# Reading a minibinder interface with a Lin0512 family protein

The target is a bacterial Lin0512 family protein.

Target sequence: MARKRLIIEMGMGIDQHGQEPTIAASRAVRNAIAHNALPGVWEVAGLSHPNEMIIEVQVAVPYPEQVREEEVLAVLPFGRKTLTVESGGMIVQGRAIPELNDKNDEMLIAIAAVTVLIENE

Starting minibinder sequence: SELVIYSLHNPRELFDEDDEKENEKELRQVLKAATKFAVKVVKREDADGKPEDDVDVEVTAVVEKVDKDDEDGDYAYRIILILIVVRH

Predicted structure:
């Protein structure tokens, strides 16, 4: 089975306080899709519905095992979605502010790639 | 050959306006991480971690500082990655 990539979008997300890799990952995915109109892509591909798009989401983030994958995928409004989460991104030292629910002084940075594909018959 | 262009926006929260040397260090780290990830994504690996094709990737990065007062002022830098993908 062959799949052809139509578009790849990348984004970055930060969770400055609270040390939540899910939030950083979700923001990275949202950042990735903010630059292009995903609905227009399915029309050019000749699909009858945007939910026929195959969407592969790849995320690199600190503490990948803590990511709630359903929440990250919920950022995407439609499509046949899959998510891969791996160790990566960055940890940057910030300042812990307890009033902002910090657990430590780490800022978490995620990097995401959103790839839209179609299947060849 | 394929041409792939990404635009990444670095959050302004990452940078300290009073410390340009630290900002440059952090920007280089972001650029390195983003480039490595972008190359991995465009190469696509099979289930055993091997590339699907014999592929070379050339990367050029263009970094543009974003004015705090601009429409996109929530971002400190815009990184444009240009990847040339050569299949053999």

All structures and binding effects described here are computed predictions, not measurements.

## The first strand, its loop and the middle of the helix

Trial 1. Is the binder's Glu13Trp variant likely to gain or lose affinity relative to the starting design?

Prediction: It is likely to lose a great deal. Binder Glu13 sits in the loop after the first strand and rests against target Gln16. With tryptophan there, the binder cannot be placed reliably on the target. The large ring may be hard to accommodate, though there are no new contacts to confirm this. The starting design remains the parent, the best design so far and the basis for the next trial.

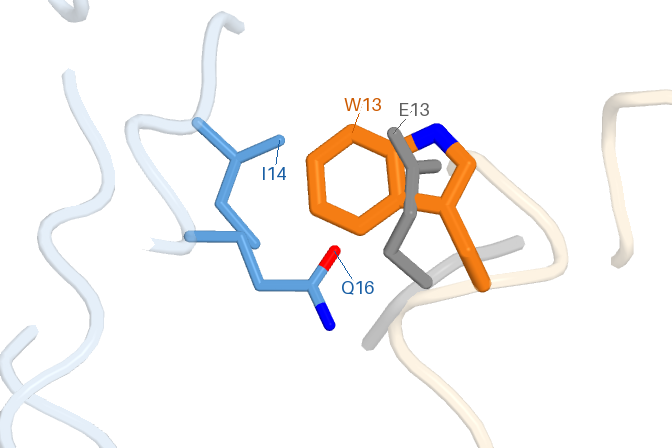
Glu13Trp is overlaid on the parent's pose near target Ile14 and Gln16, with the old side chain gray, the new one orange and target residues blue. Dashes in these pictures mark polar contacts in a single prediction; only those that persist from model to model count as bonds in the text.

Trial 2. If I introduce Leu8Met/Glu13Lys, does binding go down?

Prediction: Yes, it drops sharply. In the parent, Leu8 on the first strand lies against target Met10 and Gly11, while Glu13 meets target Gln16. The variant has no dependable bound arrangement and is set aside. This trial cannot separate the effect of a more flexible strand residue from that of a reversed loop charge.

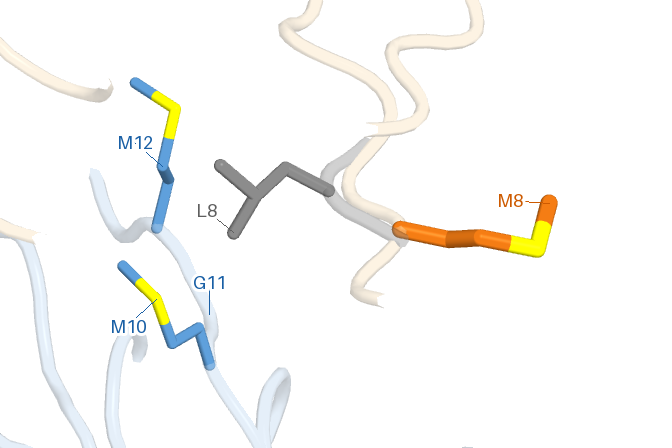
Leu8Met is overlaid on the parent's pose beside target Met10, Gly11 and Met12.

Trial 3. Is binding worse or better with Phe37Tyr/Ala38Gly?

Prediction: Much worse. On the binder's helix, Phe37 covers a largely nonpolar patch formed by target Met10, Gln58, Val59, Ala60, Ile111, Ala112 and Ala113. Binder Ala38 also touches target Met10. The variant finds no convincing placement, so the parent stays. Tyrosine may bury an unpartnered hydroxyl, and glycine may loosen the helix, but neither is tested alone.

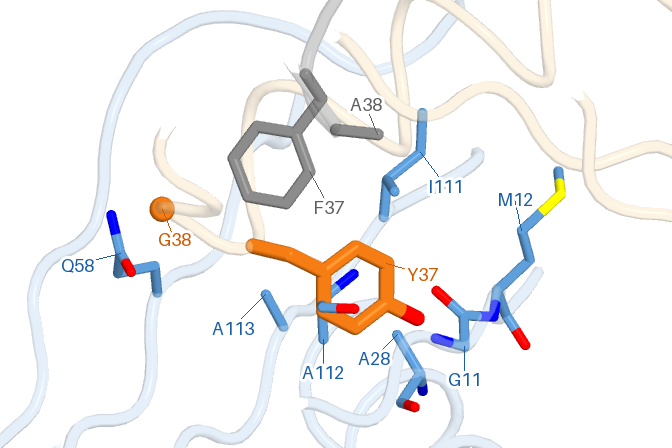
Phe37Tyr/Ala38Gly is overlaid on the parent's pose among target Gly11, Met12, Ala28, Gln58, Ile111, Ala112 and Ala113.

Trial 4. What happens to binding if I introduce Tyr6Leu?

Prediction: Binding increases. Both side chains reach from the first strand to target Ile8 and Met10, but the smaller, wholly nonpolar leucine may fit them better. Elsewhere, binder Pro11 gains contact with target Met12, and binder Glu13 with target Ile14. Binder Phe37 leaves target Met10, and binder Val42 loses a backbone hydrogen bond with target Arg5. Tyr6Leu is carried forward.

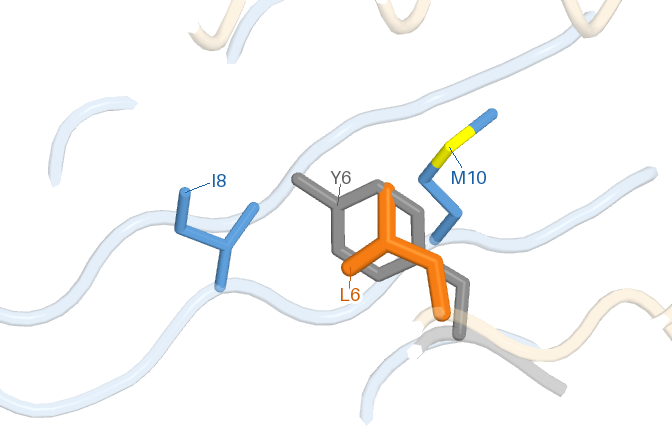
Tyr6Leu is shown with target Ile8 and Met10.

Trial 5. Does the His9Phe variant retain less affinity than the parent?

Prediction: No, it retains about the same. His9 on the binder's first strand leans on target His35, whereas phenylalanine meets target Met12 and the binder shifts. Contacts with target Ile8 and Met10 pass from binder Leu6 and Leu8 to binder Ile5 and Ser7, including a hydrogen bond from that serine to the target backbone. Gains and losses appear to cancel, and His9 stays.

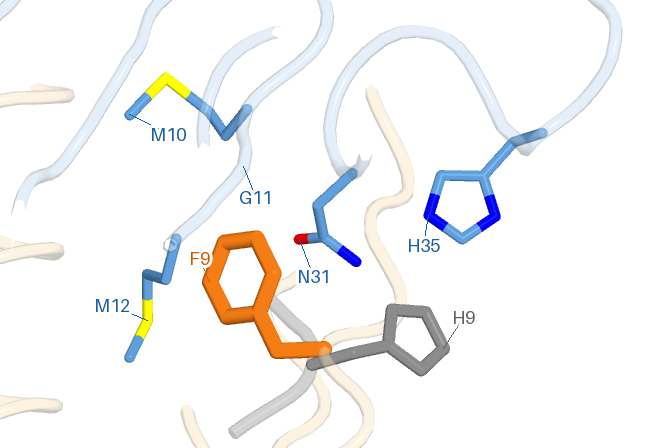
His9Phe is shown with target Met10, Gly11, Met12, Asn31 and His35.

## Along the helix and the flanking loops

Trial 6. Does Ser7Thr/Gln29Lys bring about stronger binding than the parent's?

Prediction: No, binding roughly matches. Binder strand position 7 only grazes target Met10 as either serine or threonine. On the helix, lysine keeps Gln29's contact with target Met90, plausibly because both offer a stretch of methylene groups. Binder Glu13 loses touch with target Ile14, while binder Arg44 moves away from the like charge of target Arg5. Neither substitution is kept.

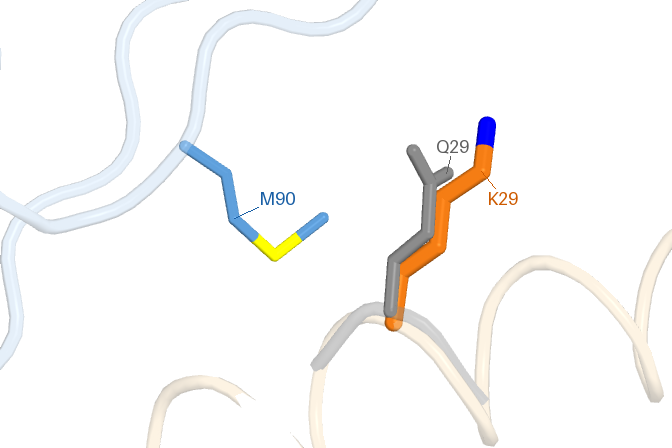
Gln29Lys is shown beside target Met90.

Trial 7. Is the Asp46Phe variant likely to gain or lose affinity?

Prediction: It is likely to gain affinity. Binder Asp46, toward the helix's end, has no lasting target contact. Phenylalanine lies against target Arg5, whose long chain and flat charged group can both suit an aromatic ring.

Nearby, binder Val41 gains contact with target Gln58, although binder Phe37 loses target Ala113. Binder Arg44 hydrogen-bonds to target Gln58, moves its salt bridge from target Glu56 to Glu86, and draws away from target Arg5. The benefit may come from this rearrangement as well as the ring. Asp46Phe joins the parent.

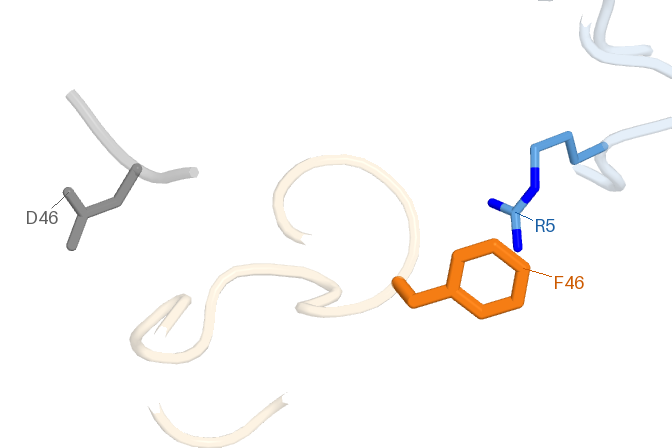
Asp46Phe is shown beside target Arg5, with the old binder overlaid on the new pose.

Trial 8. If I introduce Tyr75Thr, does binding go down?

Prediction: No, it holds about steady. Binder loop residue Tyr75 hydrogen-bonds to target Asn31 and rests on target His35. The shorter threonine loses the bond and only brushes that histidine, and binder Glu13 also loses target Gln16. These contacts seem to add little net benefit, perhaps because water can satisfy the same polar groups. The parent keeps Tyr75.

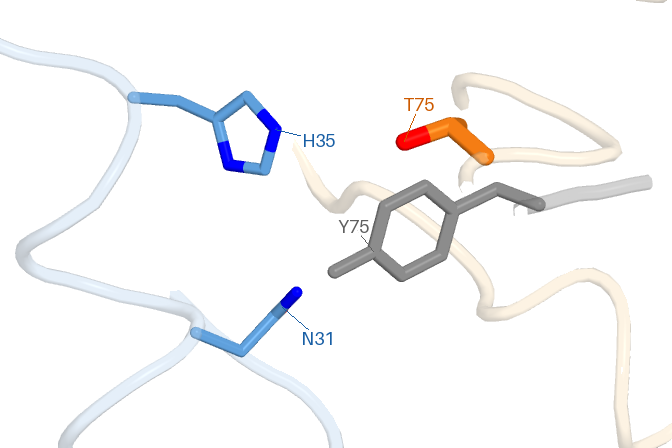
Tyr75Thr is shown with target Asn31 and His35.

Trial 9. Is binding worse or better with Glu26Ile?

Prediction: Better. Glu26 on the binder's helix scarcely reaches target Met90 and Val92. Isoleucine settles against that valine, with no contact changes elsewhere. A branched hydrocarbon probably suits this nonpolar surface better than a carboxylate, which is costly to remove from water. Glu26Ile is carried forward.

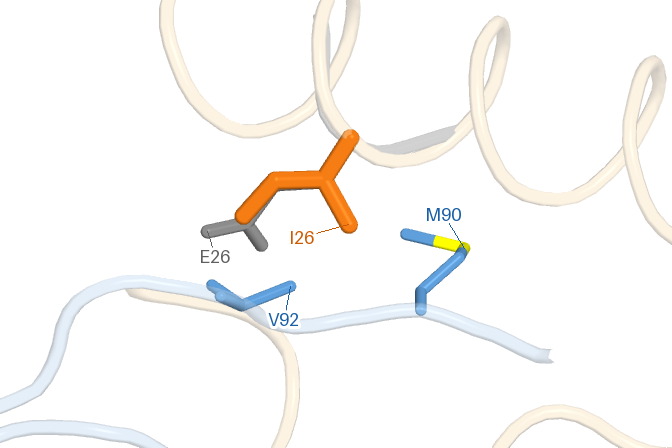
Glu26Ile is shown with target Met90 and Val92.

Trial 10. Suppose I introduce Glu13Ser: what happens to binding?

Prediction: Binding stays about where it is. In this parent, Glu13 lies against target Ile14, while serine makes only glancing contact with target Ile14 and Gln16. The loop apparently needs neither glutamate's length nor its charge. With no clear gain, the parent is unchanged.

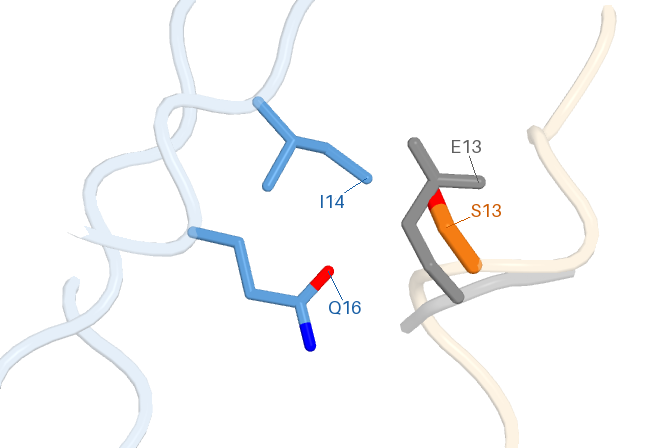
Glu13Ser is shown with target Ile14 and Gln16.

## The helix's end, the first strand and its loop

Trial 11. Does the Glu45Leu variant retain less affinity than the parent?

Prediction: Yes, it retains less. Binder helix residue Glu45 touches target Arg5, Ile8 and Thr115, hydrogen-bonds to target Gln58 and makes a backbone hydrogen bond with target Arg5. Leucine keeps only the contacts with target Ile8 and Thr115.

The change removes a negative charge near target Glu56, and lets binder Phe37 and Lys40 rest against target Ala113 and Glu86, respectively. The lost polar interactions appear to be worth more, and Glu45 stays.

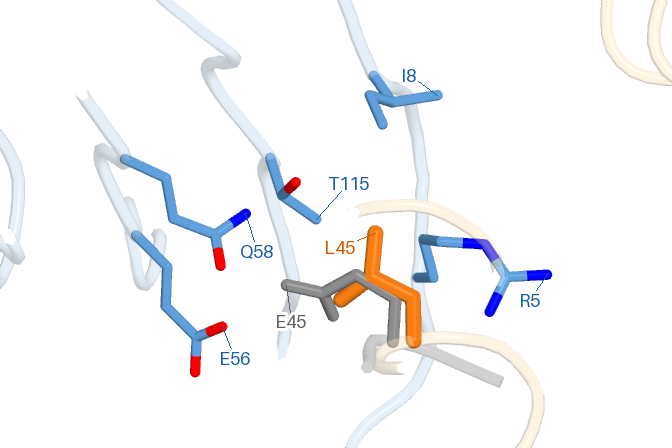
Glu45Leu is shown with target Arg5, Ile8, Glu56, Gln58 and Thr115.

Trial 12. Does Leu6Tyr bring about stronger binding than the parent's?

Prediction: No, binding weakens. The restored tyrosine still meets target Ile8 and Met10. Binder Asp48 gains a salt bridge with target Arg5, but binder Glu45 no longer nestles against that arginine. Leucine is thus favored in two backgrounds, suggesting that fit matters even when the partners are identical. Leu6 stays.

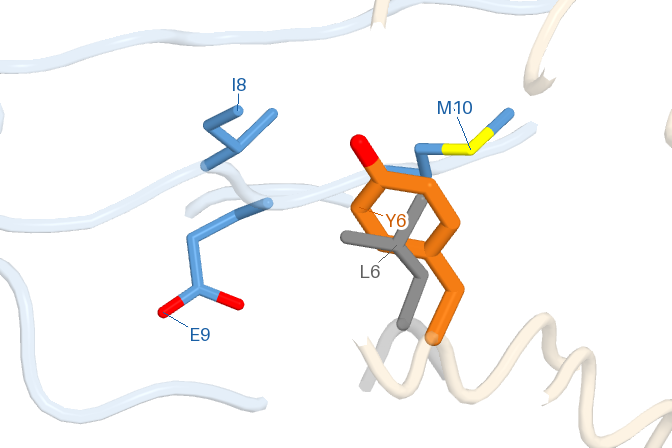
Leu6Tyr is shown with target Ile8, Glu9 and Met10.

Trial 13. Is the Glu13Lys variant likely to gain or lose affinity?

Prediction: Likely neither; affinity probably holds. Lysine keeps the contact with target Ile14 but brings a positive charge near target Arg27. Gains elsewhere may offset this: binder Phe37 reaches target Ala113, binder Asp48 pairs with target Arg5, and binder Tyr75 hydrogen-bonds to target His35. The substitution is not kept. Its tolerance here casts suspicion on Leu8Met in trial 2, although that trial has a different parent.

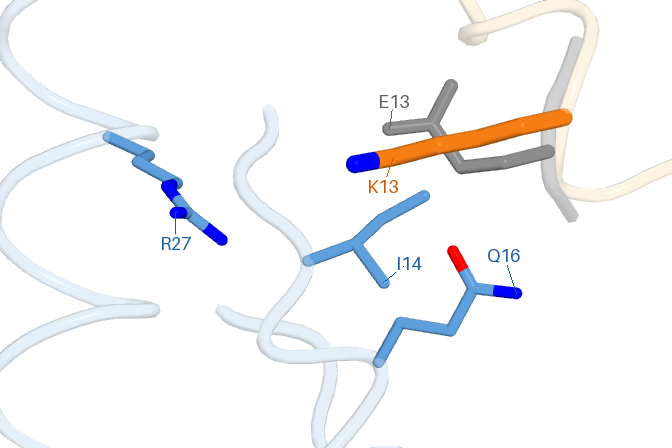
Glu13Lys is shown with target Ile14, Gln16 and Arg27.

Trial 14. If I introduce Glu45Trp, does binding go down?

Prediction: Yes, it drops. Tryptophan touches target Arg5 and Thr115 but gives up target Ile8 and the hydrogen bonds with target Arg5 and Gln58. Binder Arg44 also loses its bond to that glutamine, though binder Phe37 gains target Ala113. As with leucine, nonpolar bulk seems a poor replacement for this polar network. The parent keeps Glu45.

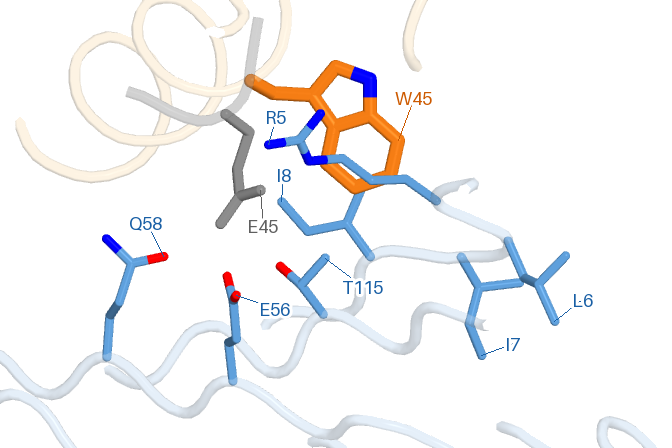
Glu45Trp is shown with target Arg5, Leu6, Ile7, Ile8, Glu56, Gln58 and Thr115.

Trial 15. Is binding worse or better with Glu13His?

Prediction: Neither; it is essentially unchanged. Histidine preserves the loop's contact with target Ile14. Binder Phe37 gains target Ala113, while binder Ala33 and Glu45 ease away from target Met90 and Arg5, respectively. A small ring is tolerated here, so tryptophan's result may reflect its size or its different parent. Glu13 stays.

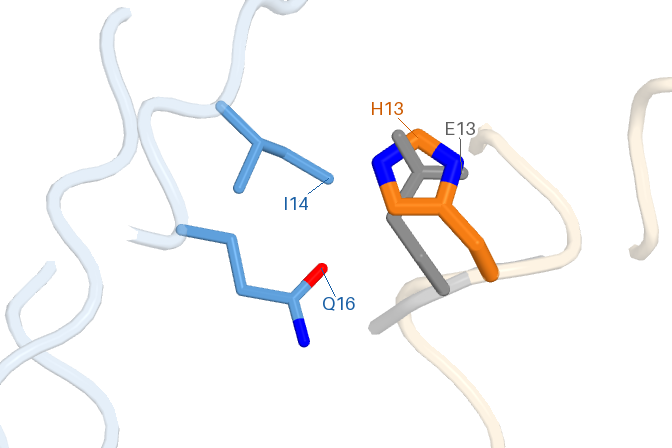
Glu13His is shown with target Ile14 and Gln16.

## Around target Met12

Trial 16. What happens to binding if I introduce Asn10Val/Glu64Lys?

Prediction: Binding increases. Asn10 on the binder's first strand contacts target Met12, which valine only skims. Position 64 on the second strand has no persistent target contact before or after, and binder Phe37 trades target Glu86 for Ala113. These contacts do not explain the gain. Valine's preference for strands or the altered surface charge might help the binder's fold, but neither substitution can be credited alone. Both are carried forward.

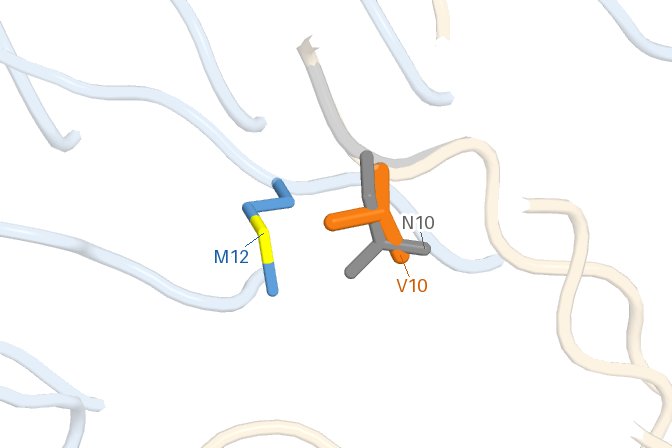
Asn10Val is shown beside target Met12.

Trial 17. Does the Val30Glu variant retain less affinity than the parent?

Prediction: Yes, it retains less. Val30 on the binder's helix sits against target Met12 and Met90, and glutamate reaches the same residues. The likely cost is placing a charge among nonpolar side chains that cannot compensate for its lost water. Val30 stays.

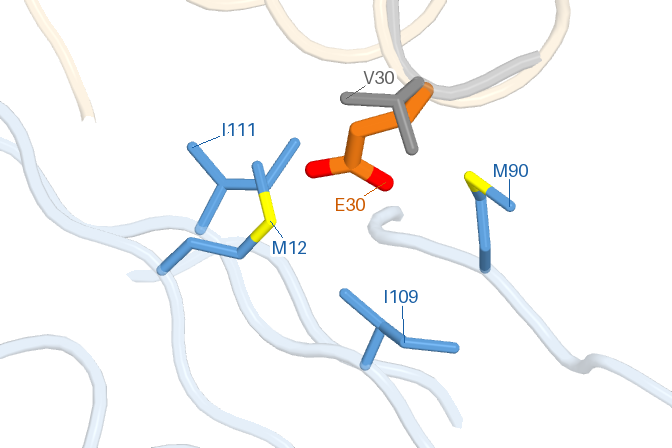
Val30Glu is shown with target Met12, Met90, Ile109 and Ile111.

## The interface as a whole

The best design comes from trial 16 and carries Tyr6Leu/Asn10Val/Glu26Ile/Asp46Phe/Glu64Lys. It is predicted to bind far better than the start, with a confidently modelled interface.

Final sequence: SELVILSLHVPRELFDEDDEKENEKILRQVLKAATKFAVKVVKREFADGKPEDDVDVEVTAVVKKVDKDDEDGDYAYRIILILIVVRH

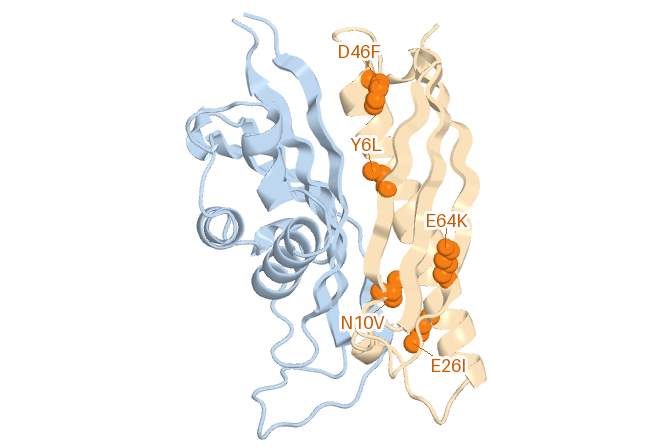
The final complex shows the target in pale blue and the binder in pale orange, with side chains that differ from the start as orange spheres.

The predictions favor a nonpolar center. On the binder's first strand, Leu6 and Leu8 cover target Ile8, Met10, Gly11 and Met12. On its helix, the branched Ile26 and Val30 meet target Val92, Met12 and Met90, while the ring of binder Phe37 covers the patch around target Ala60 and Ile111.

Toward the helix's end, they favor polar partners alongside an aromatic ring. Binder Lys40 and Arg44 pair with target Glu86, binder Glu45 hydrogen-bonds with target Arg5 and Gln58, and binder Phe46 rests against that arginine. Binder positions 7, 9, 29 and 75 tolerate the replacements tried, and position 13 accepts varied polar residues.

The predictions argue against tyrosine at binder position 6, tryptophan at 13, glutamate at 30 and nonpolar bulk at 45. They also favor leaving Leu8, Phe37 and Ala38 intact, although that evidence comes only from paired substitutions.